An aspartate in an exposed loop, flanked by serine and glycine, marked this site on the PKD domain-containing protein from Bacteroidetes bacterium GWA2_32_17. The binder was a 119-residue nanobody, numbered here sequentially along its chain rather than by an antibody scheme. Every structure and outcome below was computed, and none came from an assay.

Target sequence: MKIRKAILLIIFVQCVLSCNRPNPTACFTVNKSTVNVGDTIIFTNCSEYDGGSTYTIWQLGDTQIVNNGENVQRVYNISKQYIITISIGGRSDGDSQSKKIIIQ

Starting nanobody: QVQLQESGGGLVQSGGSLRLSCAASRNNVNFFWMGWYRQAPGNQRELVASILVVDYTYYVDSVKGRFTISRDIAENTVYLQMNSLNPEDTAVYYCKGKARIGGTTLEYWGKGTQVTVSS

The predicted pose of the binder on its target:
Amino acid sequence: MKIRKAILLIIFVQCVLSCNRPNPTACFTVNKSTVNVGDTIIFTNCSEYDGGSTYTIWQLGDTQIVNNGENVQRVYNISKQYIITISIGGRSDGDSQSKKIIIQ
Amino acid sequence: QVQLQESGGGLVQSGGSLRLSCAASRNNVNFFWMGWYRQAPGNQRELVASILVVDYTYYVDSVKGRFTISRDIAENTVYLQMNSLNPEDTAVYYCKGKARIGGTTLEYWGKGTQVTVSS
């Protein structure tokens, strides 16, 4: 098969196999959305990546962590509301999700 | 409303270089993801390169090692440095940005800039 036909076949097969293929979908859960100062909060990644990069950026309100999709945990020492954001990129697109947490 | 505007396209000889820029009309939209796409006549628009947040990049195989995507956060601008250009790189190049506003992810597209590589 010629290189051009192989490239077109790969694109066509990916289209057929993934005509309903979703863009990457950012997702995370938090084990508790309201906790006390000093408590451990666990952020669990439930994102769907589209077969490209798995680089994952966690914006945790007061710091940023970059990993390959591993879960993250954190202790907050200041009582306030934080906005937590996960951002992912992939072969075809990117996505992000945010949630508020309360440290009291 | 925020609009994206590409610049830097033009005519260049094979083996040459071009640098594309894509600037947002306002600085009040924070893009978490930006990408460059291209569309040659008769083809579908295809992703060329993307950047997540600041410096986490992805490239399609056909441009890897020749093209470099980068951002200037302060200027709210994304760049595509294109080196070792060949005629198959001839296309209209489009900038895309994604931002999270009010809990919703919104897409923004530029209008495109023509890149023509002569043999």

The aspartate was the target's D93. In the starting model it formed salt bridges with the binder's CDR3 lysines K96 and K98, while the like-charged binder residue E107 sat nearby. CDR1 lay against the target's D93 to S96, and CDR2 covered a more hydrophobic patch around the target's I57. Each design was built on the best one so far, the incumbent, and compared with it. All substitutions were in the binder.

The first design combined L52->Y and R100->E. In CDR2, L52 had rested on the target's I57 and S87 to G89; in CDR3, R100 had hydrogen-bonded to the backbone of target S96 and leaned on Q97. The variant was predicted to bind less tightly than the incumbent. It had no reliable placement, so no new contacts could be read. A bulkier ring, or an acid near an already acidic loop, could have been responsible.

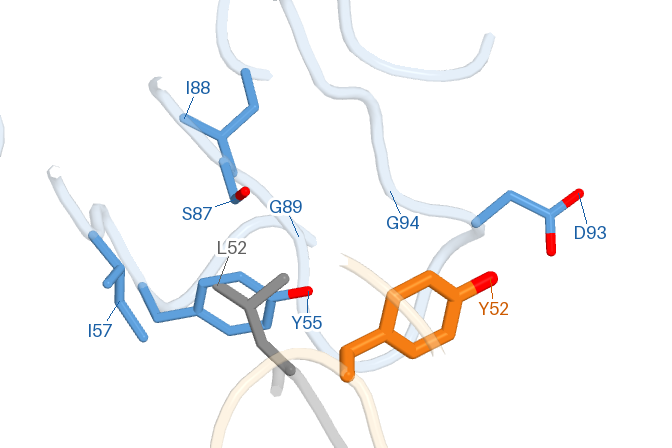
L52->Y near the target's I57 and S87 to G89, with the old side chain gray, the new one orange and target residues blue. The close-ups each come from a single predicted structure, whose polar contacts are dashed; the description keeps to bonds found in a majority of the models.

Next came Y56->P and K96->G. Y56, in CDR2, had covered the target's Y55, I57 and V66, and K96 had paired with D93. Predicted binding was impaired. The complex could not be modelled with confidence, but the pair removed both an aromatic surface and a complementary charge, and either loss might have mattered.

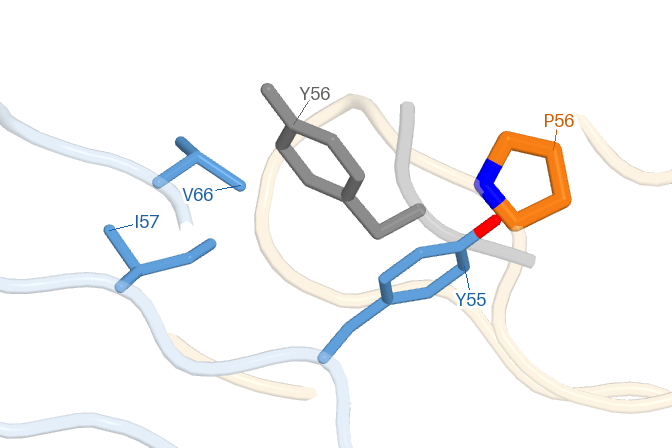
Y56->P beside the target's Y55, I57 and V66, with the variant laid onto the earlier design's pose.

V53->R and Y56->V changed neighbouring CDR2 residues that both touched the target's I57. Computed affinity moved downward, and the binding mode was uncertain. Arginine may have suited the nonpolar patch poorly, or valine may have been too short to replace the tyrosine.

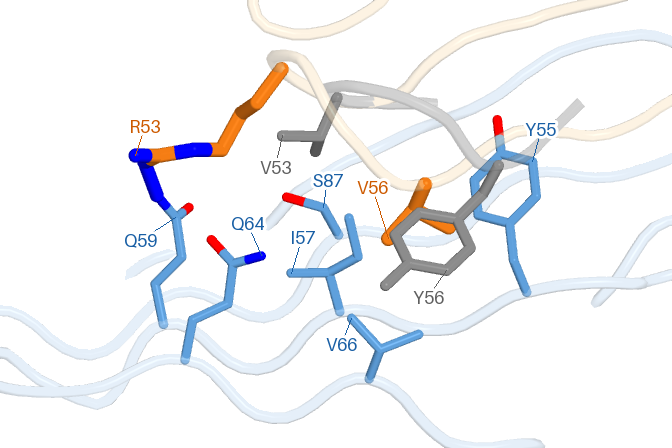
V53->R and Y56->V near the target's Y55, I57, Q59 and V66.

Y56->V appeared again with W33->R, which replaced the CDR1 tryptophan lying against the target's D93 and G94. This variant was expected to bind worse. Again no dependable pose emerged. Adding a positive charge near D93 was not enough for a design that had given up both aromatic rings.

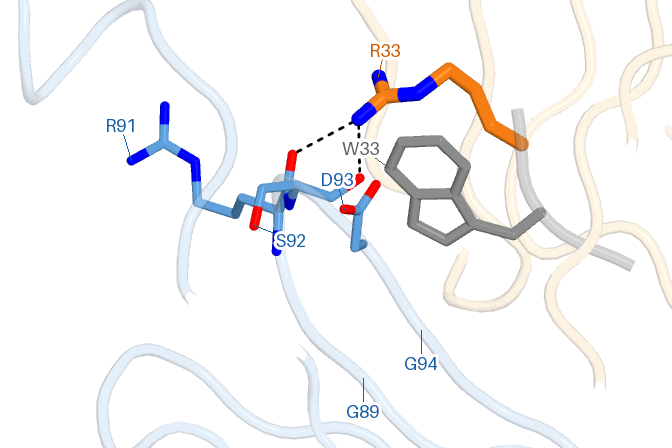
W33->R beside the target's R91 to G94.

T105->K stood alone, at a CDR3 threonine that had only grazed the target's D95 and S96. Grafting it onto the incumbent greatly improved the modelled grip, and it was carried forward. The lysine formed a salt bridge with D93, lay against D95 and hydrogen-bonded to the backbone of the target's P24 and G94. Binder W33 and S50 gained hydrogen bonds to the backbone of target G90 and R91, respectively, although K96 lost its salt bridge and K98 its bond to G94. A long, positive side chain probably reached acidic and backbone oxygens that threonine could not.

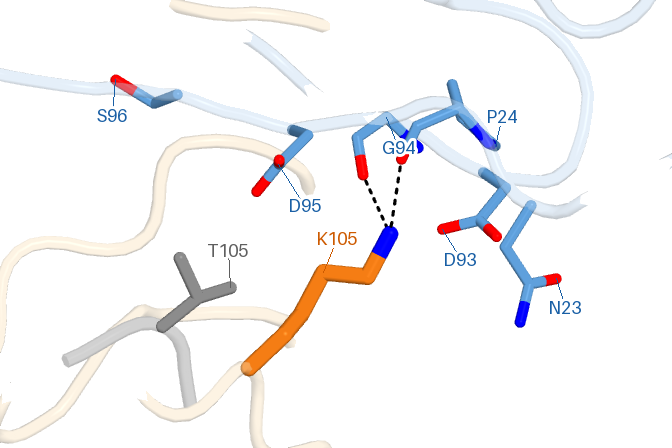
T105->K among the target's P24 and D93 to S96.

W33->N and V53->L followed. W33 now lay along the target's G90, S92 and D93, with its hydrogen bond to G90, and V53 still touched I57. The variant was predicted to bind far less tightly than the incumbent. No trustworthy pose was found. Losing the broad indole ring was a plausible cause, though the longer leucine could also have contributed.

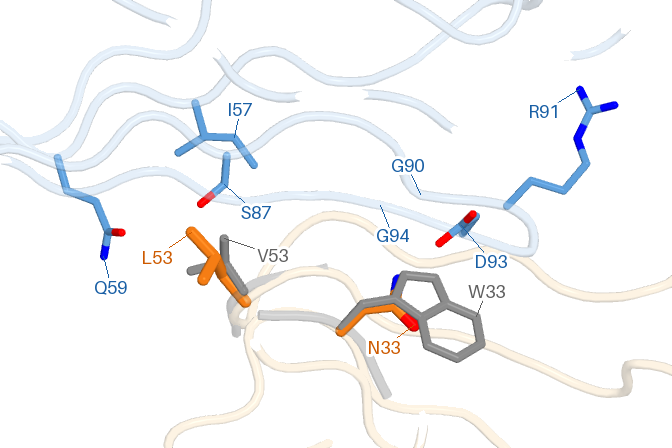
W33->N and V53->L near the target's I57, G90 and D93, with the variant laid onto the earlier design's pose.

L52->P and Y58->F were both in CDR2, where L52 had spanned the target's Y55, I57 and I88 to G90, and Y58 had rested on R91. Binding was impaired in the prediction. Proline retained only Y55, whereas phenylalanine kept R91 and added Y55. Binder Y37 gained a hydrogen bond to the backbone of target S92, but those to G90 and Q64 disappeared. The lost leucine packing looked the likelier cause.

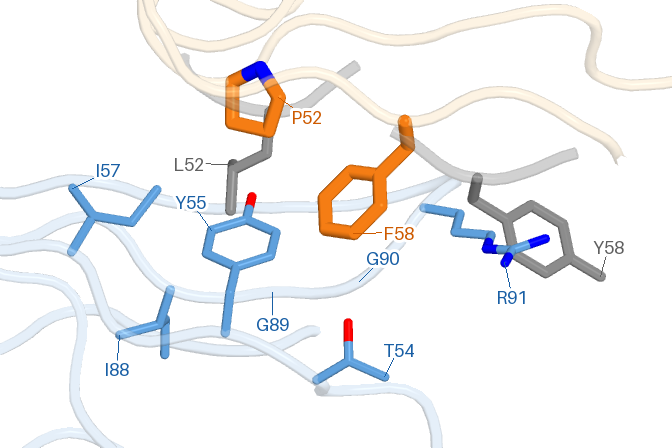
L52->P and Y58->F near the target's Y55, I57 and I88 to R91.

F32->N and S50->R replaced a CDR1 phenylalanine lying over the target's G94 to S96 and a CDR2 serine hydrogen-bonded to the backbone of G90 and R91. Computed affinity fell sharply. The pose was too uncertain to interpret. Arginine may have crowded a space suited to serine, close to the target's own positive R91, while asparagine gave up nonpolar surface.

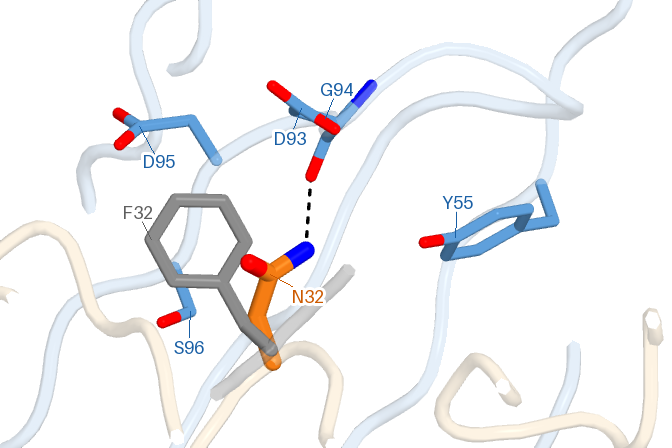
F32->N near the target's G94, D95 and S96.

In the design with V54->G and R100->L, the CDR2 valine had made no lasting contact, and the arginine had by then been paired with the target's D95. The variant was predicted to bind better and became the incumbent, with both substitutions retained. Leucine settled against the target's S96 and Q97, and glycine just brushed Q64. Binder K96 recovered its bridge to D93 and Y37 its bond to S92, while W33 shifted from G90 and S92 toward G94. Packing along the strand may have outweighed the lost charge pair, or glycine may have relaxed CDR2.

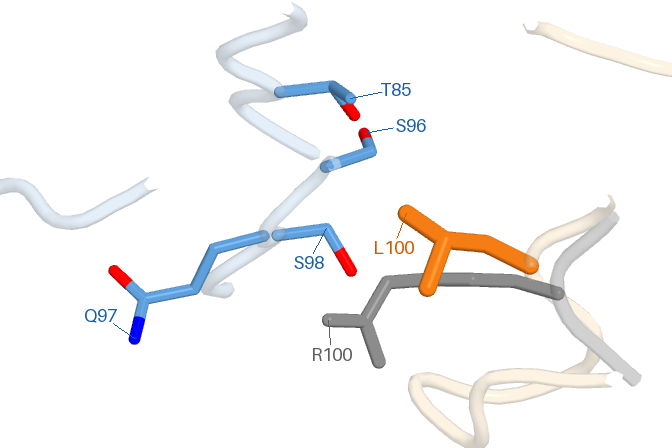
R100->L beside the target's S96 to S98, with the old binder laid onto the new pose.

L52->T was tested by itself, replacing a leucine then seated on the target's I57, S87 and I88. It greatly loosened the modelled grip. Threonine scarcely reached I57, and the binder's neighbouring V53 lost that residue too. This was the clearest evidence that the patch needed leucine's nonpolar reach, which a short, polar side chain probably could not supply.

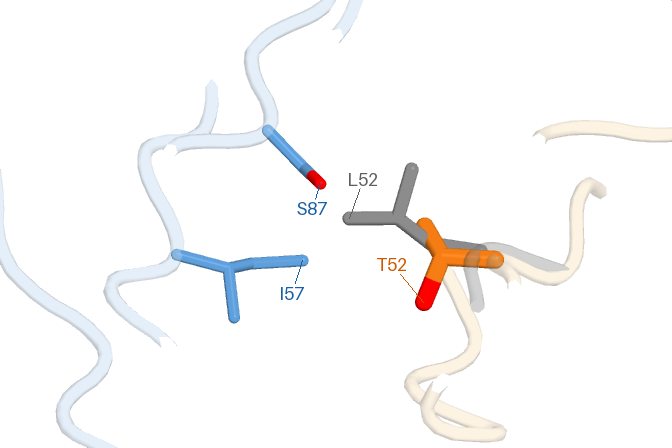
L52->T near the target's I57 and S87, with the old binder laid onto the new pose.

F32->T and K96->R altered residues that touched the target's D95 and S96, and its D93, respectively. The variant was expected to bind less tightly than the incumbent. Threonine hydrogen-bonded to S96 but left D95, arginine kept the salt bridge, and binder Y56 slid from the target's V66 to N67. With the main interactions largely retained, the contacts offered no clear explanation.

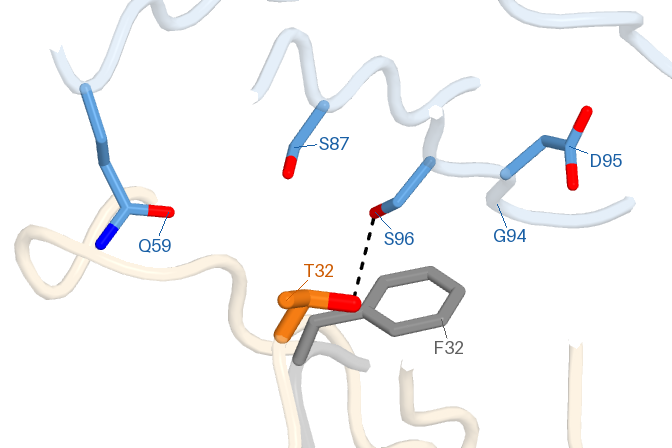
F32->T near the target's G94, D95 and S96.

N28->D changed a CDR1 residue with no persistent target contact. Predicted binding was preserved, and the incumbent stayed. The aspartate also made no lasting contact, presumably leaving its charge in solvent.

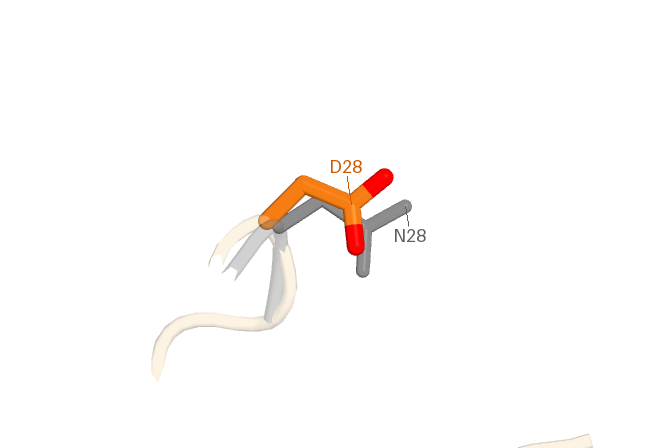
N28->D, with no target residue close enough to be drawn.

F32->L and Y58->W replaced the rings resting on the target's D95 and S96 and on its R91, respectively. Computed affinity moved upward, and both were carried forward. Leucine kept S96 and tryptophan kept R91, while binder V53 gained the target's Q59 and L100 gained its S98. A broader ring against arginine, or closer seating allowed by leucine, might have helped; the two effects were not separated.

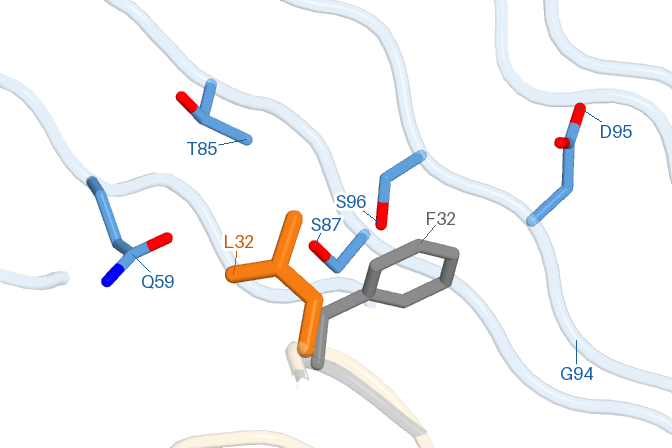
F32->L near the target's G94, D95 and S96.

K105->R exchanged the lysine, now bridged to the target's D95, for another cation. The variant was predicted to bind about as well, and lysine was retained. Arginine kept the bridge and added hydrogen bonds to the backbone of the target's A26 and S96. Those brought no evident benefit, suggesting that charge and reach were what counted.

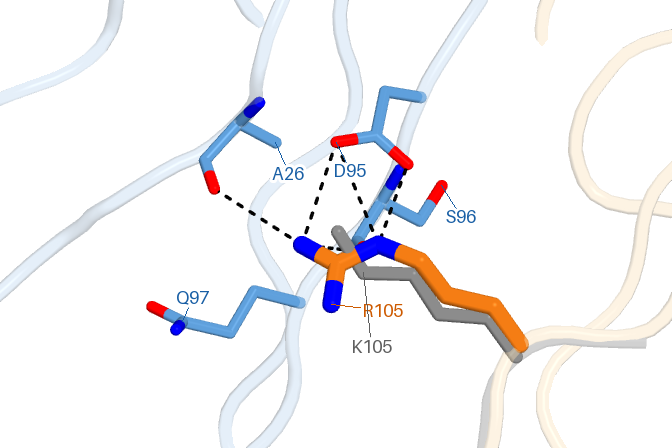
K105->R among the target's A26, D95 and S96.

L52->Y returned with G103->M. The leucine had sat on the target's I57, S87 and I88, and the CDR3 glycine had only skimmed its S98. Together they greatly loosened the modelled grip. Tyrosine touched I57, I88 and G89 and hydrogen-bonded to the I88 backbone, while methionine reached the target's S98 and K99. However, binder W33 lost G94, Y37 lost its bond to S92 and L100 lost Q97. Either larger side chain may have displaced existing contacts.

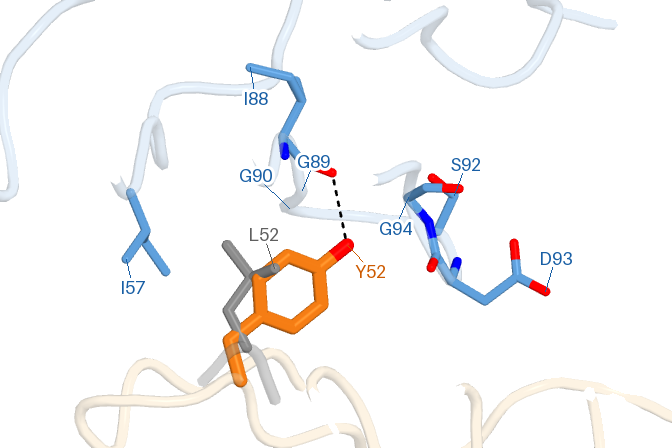
L52->Y near the target's I57, I88 and G89.

W33->H and T57->L replaced the tryptophan on the target's D93 and G94 and a CDR2 threonine at the edge of its Y55. The variant was predicted to bind far less tightly than the incumbent. Histidine kept those contacts and added hydrogen bonds to target S96 and the D95 backbone, while leucine found no stable partner. Binder V53 and Y56 both lost I57, and Y37 lost its bond to S92. The new polar contacts apparently could not offset the disturbed hydrophobic patch.

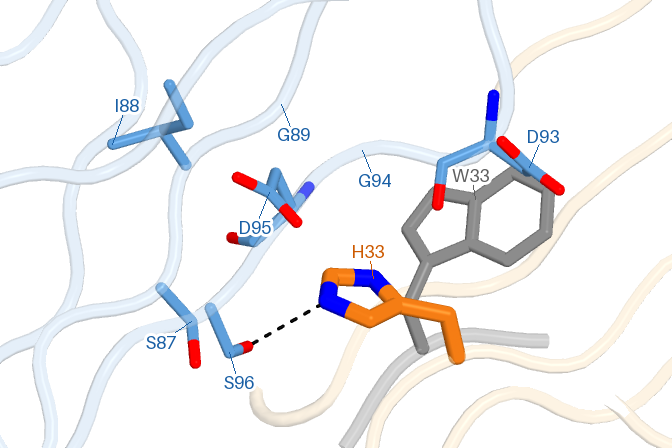
W33->H beside the target's D93 to S96.

The best design overall carried F32->L, V54->G, Y58->W, R100->L and T105->K. It was predicted to bind far better than the start, with a confidently modelled interface.

Final nanobody: QVQLQESGGGLVQSGGSLRLSCAASRNNVNFLWMGWYRQAPGNQRELVASILVGDYTWYVDSVKGRFTISRDIAENTVYLQMNSLNPEDTAVYYCKGKALIGGTKLEYWGKGTQVTVSS

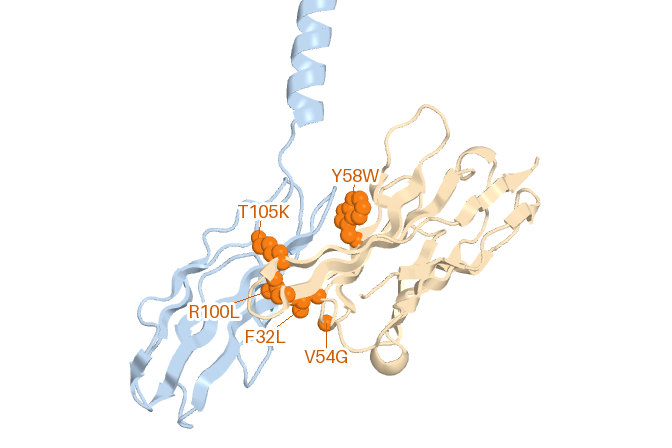
The whole final complex, with the target pale blue, the binder pale orange and side chains that differ from the start as orange spheres.

The predictions favored positive charge facing the target's D93 and D95, supplied by binder K96, K98 and a lysine or arginine at 105. They also favored nonpolar cover around the target's I57, from binder L52 above all, supported by V53 and Y56. Between these regions, the preferred binder kept W33 against D93 and G94, and framework Y37 and L47 against S92. Leucines at binder positions 32 and 100 along the target's S96 to S98, tryptophan at 58 against R91 and glycine at 54 were favored too, though only tested in pairs. The predictions argued most directly against a short, polar residue at 52, and through paired substitutions against proline or tyrosine there, polar residues at 32, arginine at 50 and replacing W33 or Y56. They gave no support to chasing extra hydrogen bonds at the cost of established packing.